# Substitutions in a minibinder against a type I restriction-modification methyltransferase subunit

Target, a type I restriction-modification system methyltransferase subunit (possibly a single domain): MAETNTSNVGFEKQIWDAACVLRGNLDASEYKSVVLGLIFLKYISDRFEVKYQELVDEGDGFEEDKDEYTAENIFFVPENARWSVIAAAAHTSEIGTVIDDAMRAIEQENKRLKDILPKNFARQELDKRRLGDVVDLFTNIQR

Starting design, a 72-residue minibinder: DNANVWKVLVEVYDAVEELAKKGPLSIKELIKAAKEAAKEAAKRLGGEELDDKIIKILVIMYAAMADEEDDD

Here is the predicted structure of the unmutated complex.
Amino acid sequence: MAETNTSNVGFEKQIWDAACVLRGNLDASEYKSVVLGLIFLKYISDRFEVKYQELVDEGDGFEEDKDEYTAENIFFVPENARWSVIAAAAHTSEIGTVIDDAMRAIEQENKRLKDILPKNFARQELDKRRLGDVVDLFTNIQR
Amino acid sequence: DNANVWKVLVEVYDAVEELAKKGPLSIKELIKAAKEAAKEAAKRLGGEELDDKIIKILVIMYAAMADEEDDD
């Protein structure tokens, strides 16, 4: 029956529907933080992965060297903040904590971000099933 | 500078929110404004281009929240 769910045609509607559900009882400021936080994490991880693979393909062992990323103004994404880790936690009770830990790791890696990124994903008001559904949708953005 | 990506995202969201308050705009109009805001913020902050797809997702998620029929 729902084997396809038409994700390749209805992706924008899926994002819309997930966002409506995620909104829940969040106020506008809380919602903004969640939206921007997820977009930020996905964006920096995707850019990081492109450079990471280039360095792996070169074969010199520099894929974990921050200087290779900083030289090109690419965020060095610490291992526990990479999207693959976040995506693996999407349907666990820990998804909020995993995202908050990712935010902390990024701030430790990038001094100018200290205390700037949202770290309230583990709070009780945020429905973790709905958060995980949005994470799944983001995981498929560039498929 | 790595911090500029976050600042660009915040500025784009704020620009969309401010423009939407001025009157009813379609999602297409909001996306167009968001793309312009992203270019201007990236130039000022020395950051890089945001992908158009990311900007579209940001606007869609904003628009879903801002649906006036959902405010209690």

The site is mostly helical and largely hydrophobic. The binder's first helix lies along the target's L36, I39 and F40 and reaches the loop around P118. Its third helix runs from the target's Y43 and I141 across I15 and W16 to R23 and Y31.

All structures and outcomes here are computational predictions, judged at the interface rather than measured. Each step makes substitutions in the binder's best version so far, called the current lead.

## 1. W6P, V10R and D70P

Predicted binding is reduced by W6P, V10R and D70P together. The binder's W6 fills a pocket lined by the target's L36, G37, F40, L113, I116, L117 and P118, of which proline reaches only F40 and I116. An underfilled pocket and proline's disruption of helices are likely causes. The new arginine still meets the target's L36, and position 70 has no lasting contact. The starting design remains the lead.

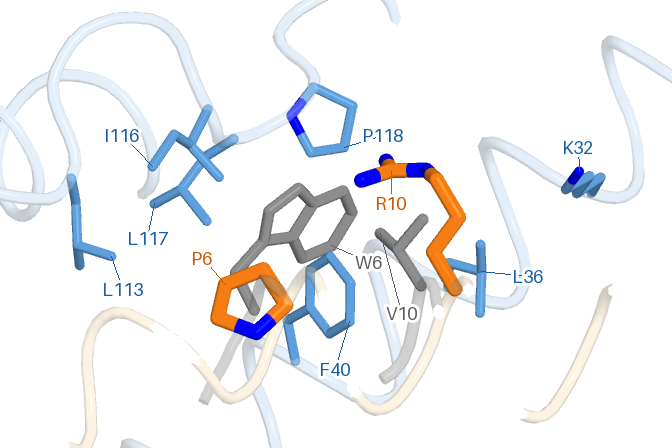
Binder substitutions W6P and V10R near the target's L36, F40 and P118, with old side chains in gray, new ones in orange and target residues in blue. Throughout, dashed lines are the polar contacts of just the one model drawn; the discussion ignores those that don't recur across predictions.

## 2. Y13W, K53Y and D70P

With Y13W, K53Y and D70P, predicted binding is improved. The larger ring at binder position 13 keeps the target's K32 and L36 and adds Y31 and V35. At position 53, lysine touches only the target's I141, whereas tyrosine also lies against Y43 and R143 and hydrogen-bonds to D46. Proline 70 stays off the target. Either aromatic residue could explain the gain, and all three substitutions are carried forward.

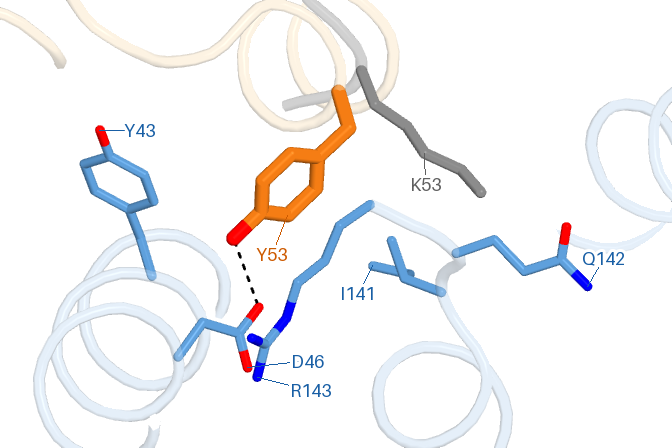
Binder substitution K53Y among the target's Y43, D46, I141 and R143.

## 3. L9Y and I54L

Computed binding goes down with L9Y and I54L. Both binder positions keep their partners, and the new leucine adds the target's K42. Nearby, however, the binder's W6 loses the target's G37 and L117, so the altered side chains may shift how the first helix sits. Neither substitution is kept.

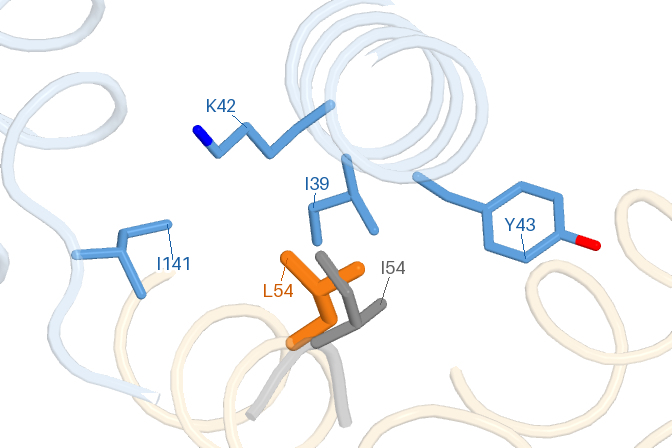
Binder substitution I54L beside the target's I39, K42 and Y43.

## 4. G23Q, I57K and L58I

G23Q, I57K and L58I leave predicted binding essentially unchanged. Lysine at binder position 57 trades the target's F138 and I141 for F11 and I15, and hydrogen-bonds to the R143 backbone, but approaches the like-charged K42. Isoleucine 58 only grazes the target's L36 and I39, and position 23 stays clear of the interface. Gains and losses may cancel, and the lead stands.

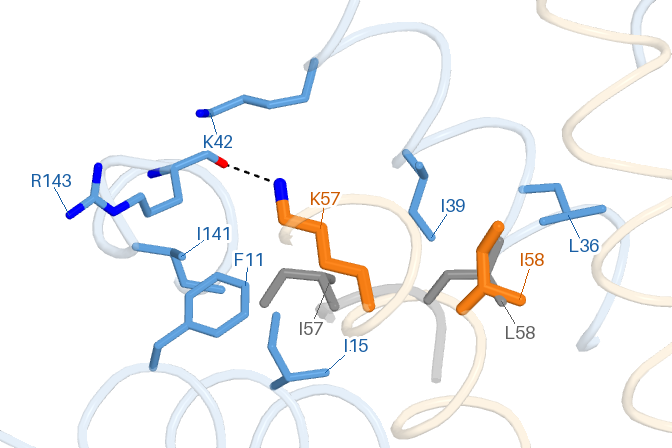
Binder substitutions I57K and L58I near the target's F11, I15, L36, I39 and K42.

## 5. N4Q and L9V

Predicted affinity falls when N4Q is paired with L9V. The binder's N4 hydrogen-bonds to the target's R112, which glutamine merely brushes. The shorter valine at position 9 meets the target's L36 instead of I39 and F40. Either loss could be responsible, and both substitutions are discarded.

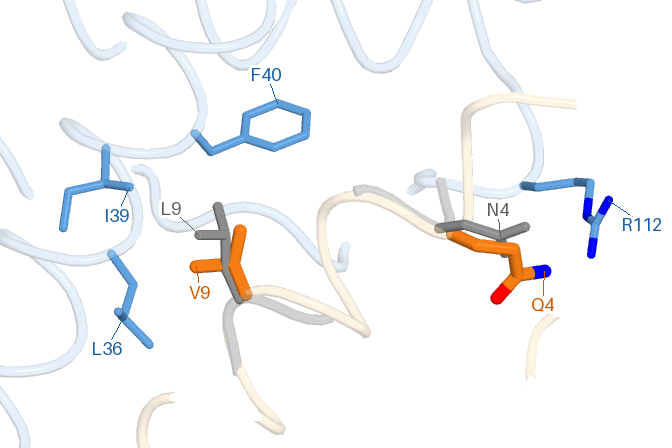
Binder substitutions L9V and N4Q with the target's L36, I39, F40 and R112.

## 6. W6Y and D51E

W6Y with D51E is predicted to be very harmful. No reliable bound arrangement emerges, so the new contacts cannot be read. In the lead, the binder's W6 occupies the pocket by the target's F40, while the binder's D51 rests on the target's Y43 and forms a backbone hydrogen bond with it. Disturbing either could explain the result. The lead is retained.

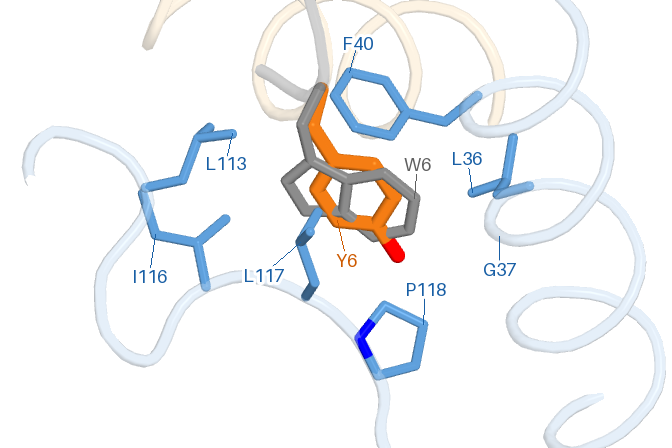
Binder substitution W6Y with the target's L36, F40, L117 and P118.

## 7. N4W, A64F and M65I

Predicted affinity is lower with N4W, A64F and M65I. Phenylalanine at binder position 64 adds the target's C20 and R23 to W16 and A19, but the neighbouring binder A63 leaves W16, which may reflect crowding. Isoleucine 65 holds the target's Y31 while losing R23 and A28, and tryptophan 4 gives up the hydrogen bond to R112. The set is dropped.

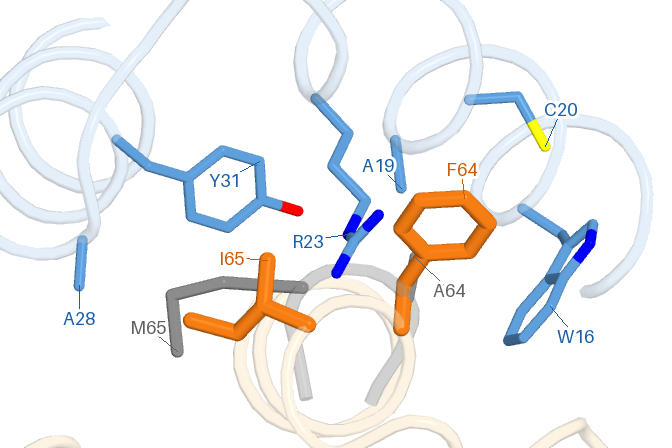
Binder substitutions A64F and M65I near the target's W16, C20, R23 and Y31.

## 8. N2Q, D14Y and A64V

The combination of N2Q, D14Y and A64V reduces predicted binding. Glutamine at binder position 2 extends from the target's F75 to N73 and I74, and valine 64 reaches C20 and R23. Tyrosine 14 replaces a salt bridge to the target's K32 with packing and a hydrogen bond. The lost charge pair or the bulk at position 64 may outweigh the added contact. None is adopted.

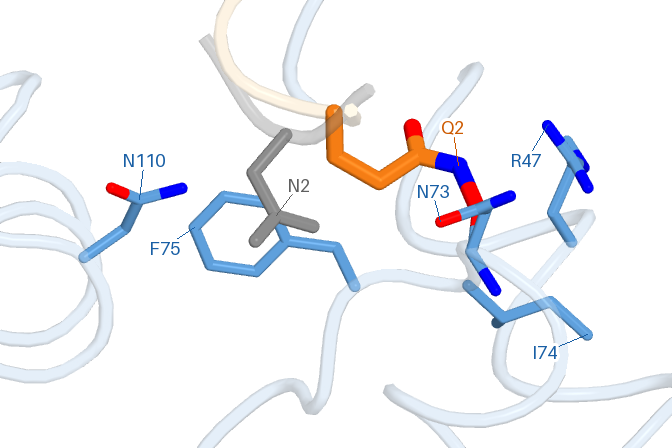
Binder substitution N2Q beside the target's N73, I74 and F75.

## 9. W6M and Y53T

Computed binding goes down after W6M and Y53T. Methionine at binder position 6 meets the target's L36, F40 and I116 but misses G37, L117 and P118; a flexible chain probably fills this pocket less well than a broad ring. Threonine 53 loses the target's Y43, D46 and R143 and scarcely reaches I141. The lead keeps both aromatic residues.

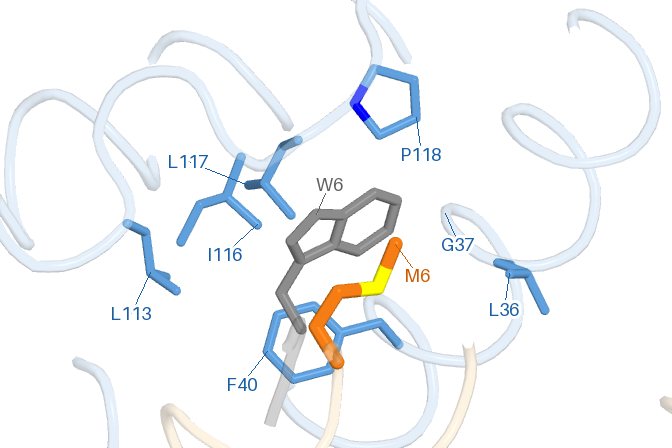
Binder substitution W6M near the target's L36, F40, I116 and P118.

## 10. N4A, I57R and E68Y

N4A, I57R and E68Y are predicted to be harmless as a set, though no better than the lead, which stays. Arginine at binder position 57 lies against the target's F11, I15 and I39, as lysine does, suggesting that a long aliphatic stem can stand in for isoleucine. Alanine 4 drops the hydrogen bond to the target's R112, which therefore seems dispensable. Tyrosine 68 only skims the target's W16.

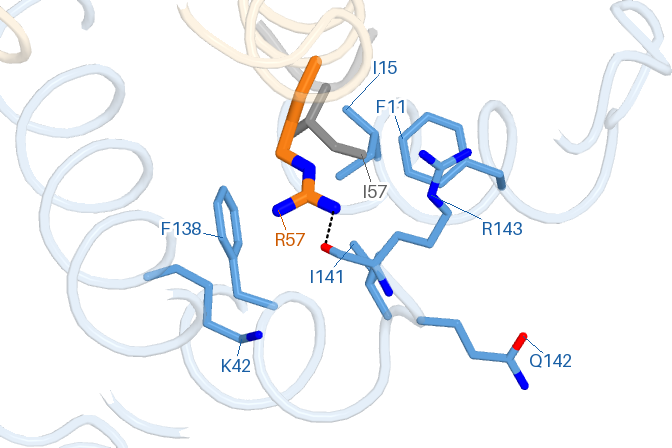
Binder substitution I57R among the target's F11, I15, F138 and I141.

## 11. W13Y, I27Y and Y53N

Predicted affinity falls with W13Y, I27Y and Y53N. Returning binder position 13 to tyrosine forfeits the target's Y31 and V35, and tyrosine 27 leaves the target's W16. Asparagine 53 exchanges the ring's contacts for a faint one with the target's Q142. All three positions lose packing, so the cost cannot be apportioned. The lead is unchanged.

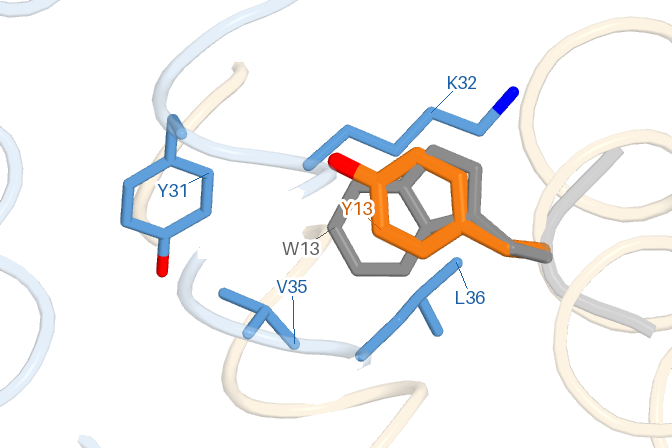
Binder substitution W13Y beside the target's Y31, K32, V35 and L36.

## 12. I60F, M61W and A64Q

Predicted binding is sharply reduced by I60F, M61W and A64Q. Tryptophan at binder position 61 gains the target's A18, L22, L38 and V134, and glutamine 64 hydrogen-bonds to W16, while phenylalanine 60 loses W16. Further along, the binder's Y53 leaves the target's Y43 and the binder's L58 leaves L36. The combined bulk may lever the third helix out of position despite the local gains. The set is rejected.

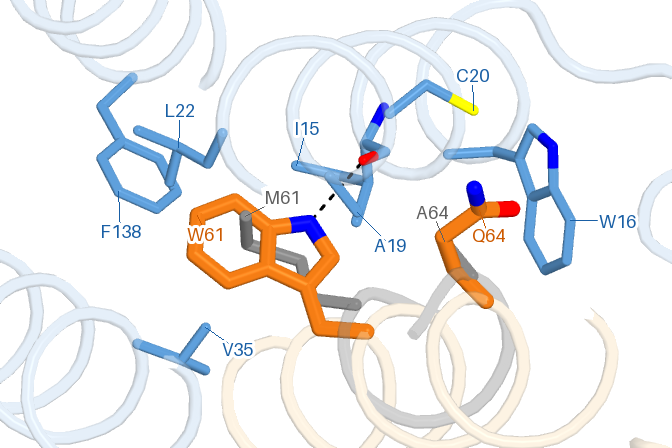
Binder substitutions M61W and A64Q near the target's I15, W16, A19 and L22.

## 13. I27V and Y53E

I27V and Y53E together lower predicted affinity. Valine at binder position 27 no longer reaches the target's W16. Glutamate 53 loses the target's Y43 and D46 and makes only slight contact with I141 and Q142. As with threonine and asparagine here, the binder's D51 also loses its backbone hydrogen bond to the target's Y43, suggesting that the tyrosine steadies the neighbouring loop. Neither substitution is retained.

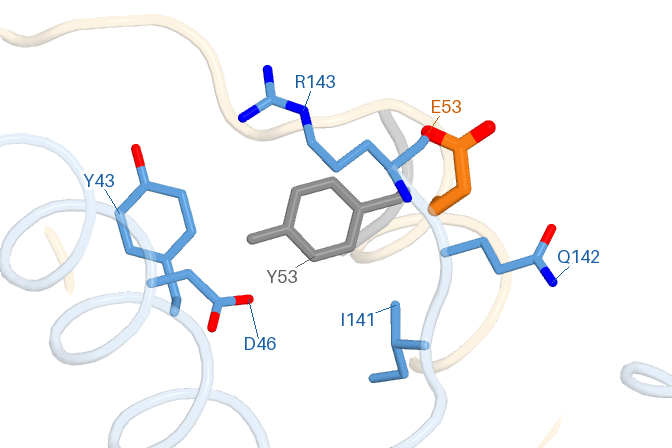
Binder substitution Y53E near the target's Y43, D46, I141 and Q142.

## 14. A64L and P70V

The pair A64L and P70V is predicted to be harmful. Binder position 70 has no persistent target contact before or after, which points toward position 64 without isolating it. Leucine adds the target's C20 and R23, but the binder's A63 loses W16 and its L58 loses I39. Like the other enlargements of A64, it may crowd a closely fitting surface. The lead stands.

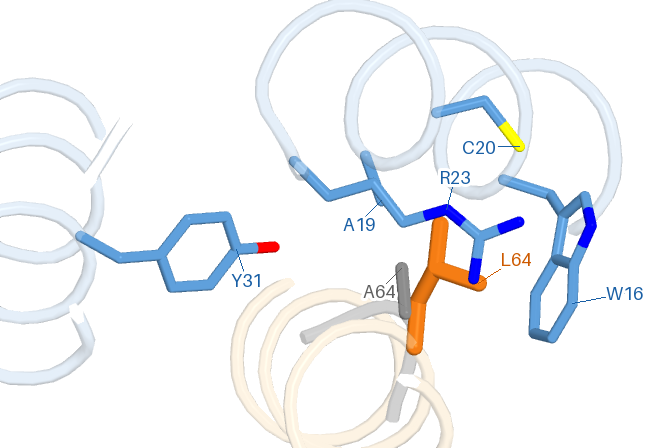
Binder substitution A64L against the target's W16, A19, C20 and R23.

## 15. M65G and E68L

Predicted affinity rises with M65G and E68L. Glycine at binder position 65 gives up packing against the target's R23, A28 and Y31 but forms a backbone hydrogen bond with R23, perhaps because the helix end can settle closer. Leucine 68 removes a charge and lightly touches the target's W16. The binder's K56 also forms a salt bridge with the target's E12. The separate contributions are unknown, and both substitutions enter the current lead.

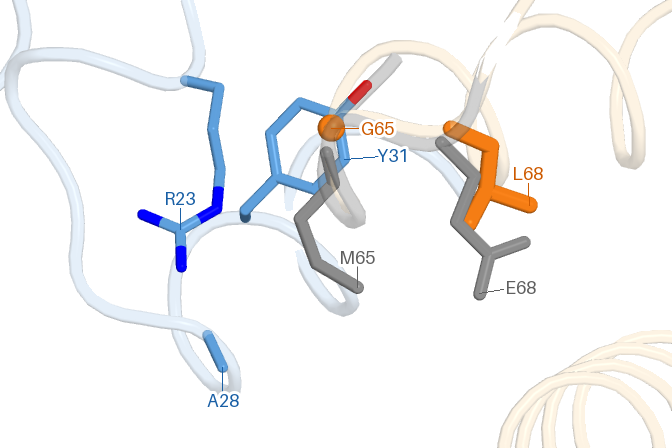
Binder substitutions M65G and E68L, with the target's R23, A28 and Y31.

## 16. W6R, L9M and G65L

Computed binding goes down steeply with W6R, L9M and G65L. Arginine at binder position 6 meets only the target's F40 and I116, and its charge is probably ill suited to this hydrophobic pocket. Methionine 9 keeps the target's I39 and F40 and adds Y43. Leucine 65 restores packing against the target's R23, A28 and Y31 but loses the backbone hydrogen bond. None is carried forward.

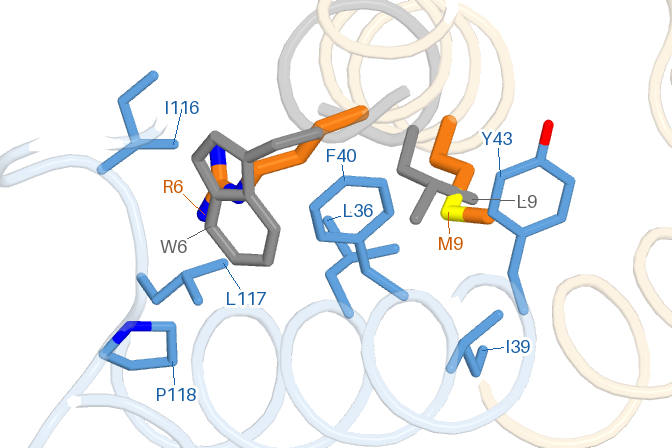
Binder substitutions W6R and L9M near the target's I39, F40, Y43 and I116.

## The final design and what the target favors

The best design is the lead from step 15: DNANVWKVLVEVWDAVEELAKKGPLSIKELIKAAKEAAKEAAKRLGGEELDDYIIKILVIMYAAGADLEPDD

It carries Y13W, K53Y, M65G, E68L and D70P. Its predicted binding is greatly improved over the start, and its interface is modelled with confidence.

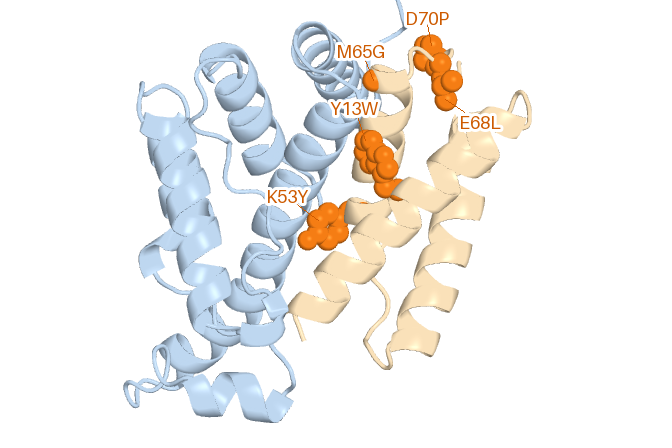
The whole final complex, with the target in pale blue, the binder in pale orange and side chains that differ from the start as orange spheres.

Because every step combines substitutions, preferences at single positions are inferences. The predictions favor three aromatic anchors on the binder: W6 in the target's pocket between F40 and P118, W13 across the target's Y31, K32, V35 and L36, and Y53 beside the target's Y43 and D46. Every variant replacing one of these is predicted to bind less well.

Between the anchors, the predictions favor medium-sized hydrophobic binder residues: L9 and I54 on the target's I39, I27 and I60 on its W16, and M61 against its I15 and F138. At the rim, the binder's D14 and K56 pair with the target's K32 and E12. Binder position 57 appears to tolerate long basic side chains, and position 4 to tolerate alanine.

Near the target's W16 and R23, the predictions favor small binder residues, alanine at 64 and glycine at 65. They argue against proline or charge at position 6, smaller polar residues at 53, and added bulk across positions 60, 61 and 64, even where that bulk touches more of the target.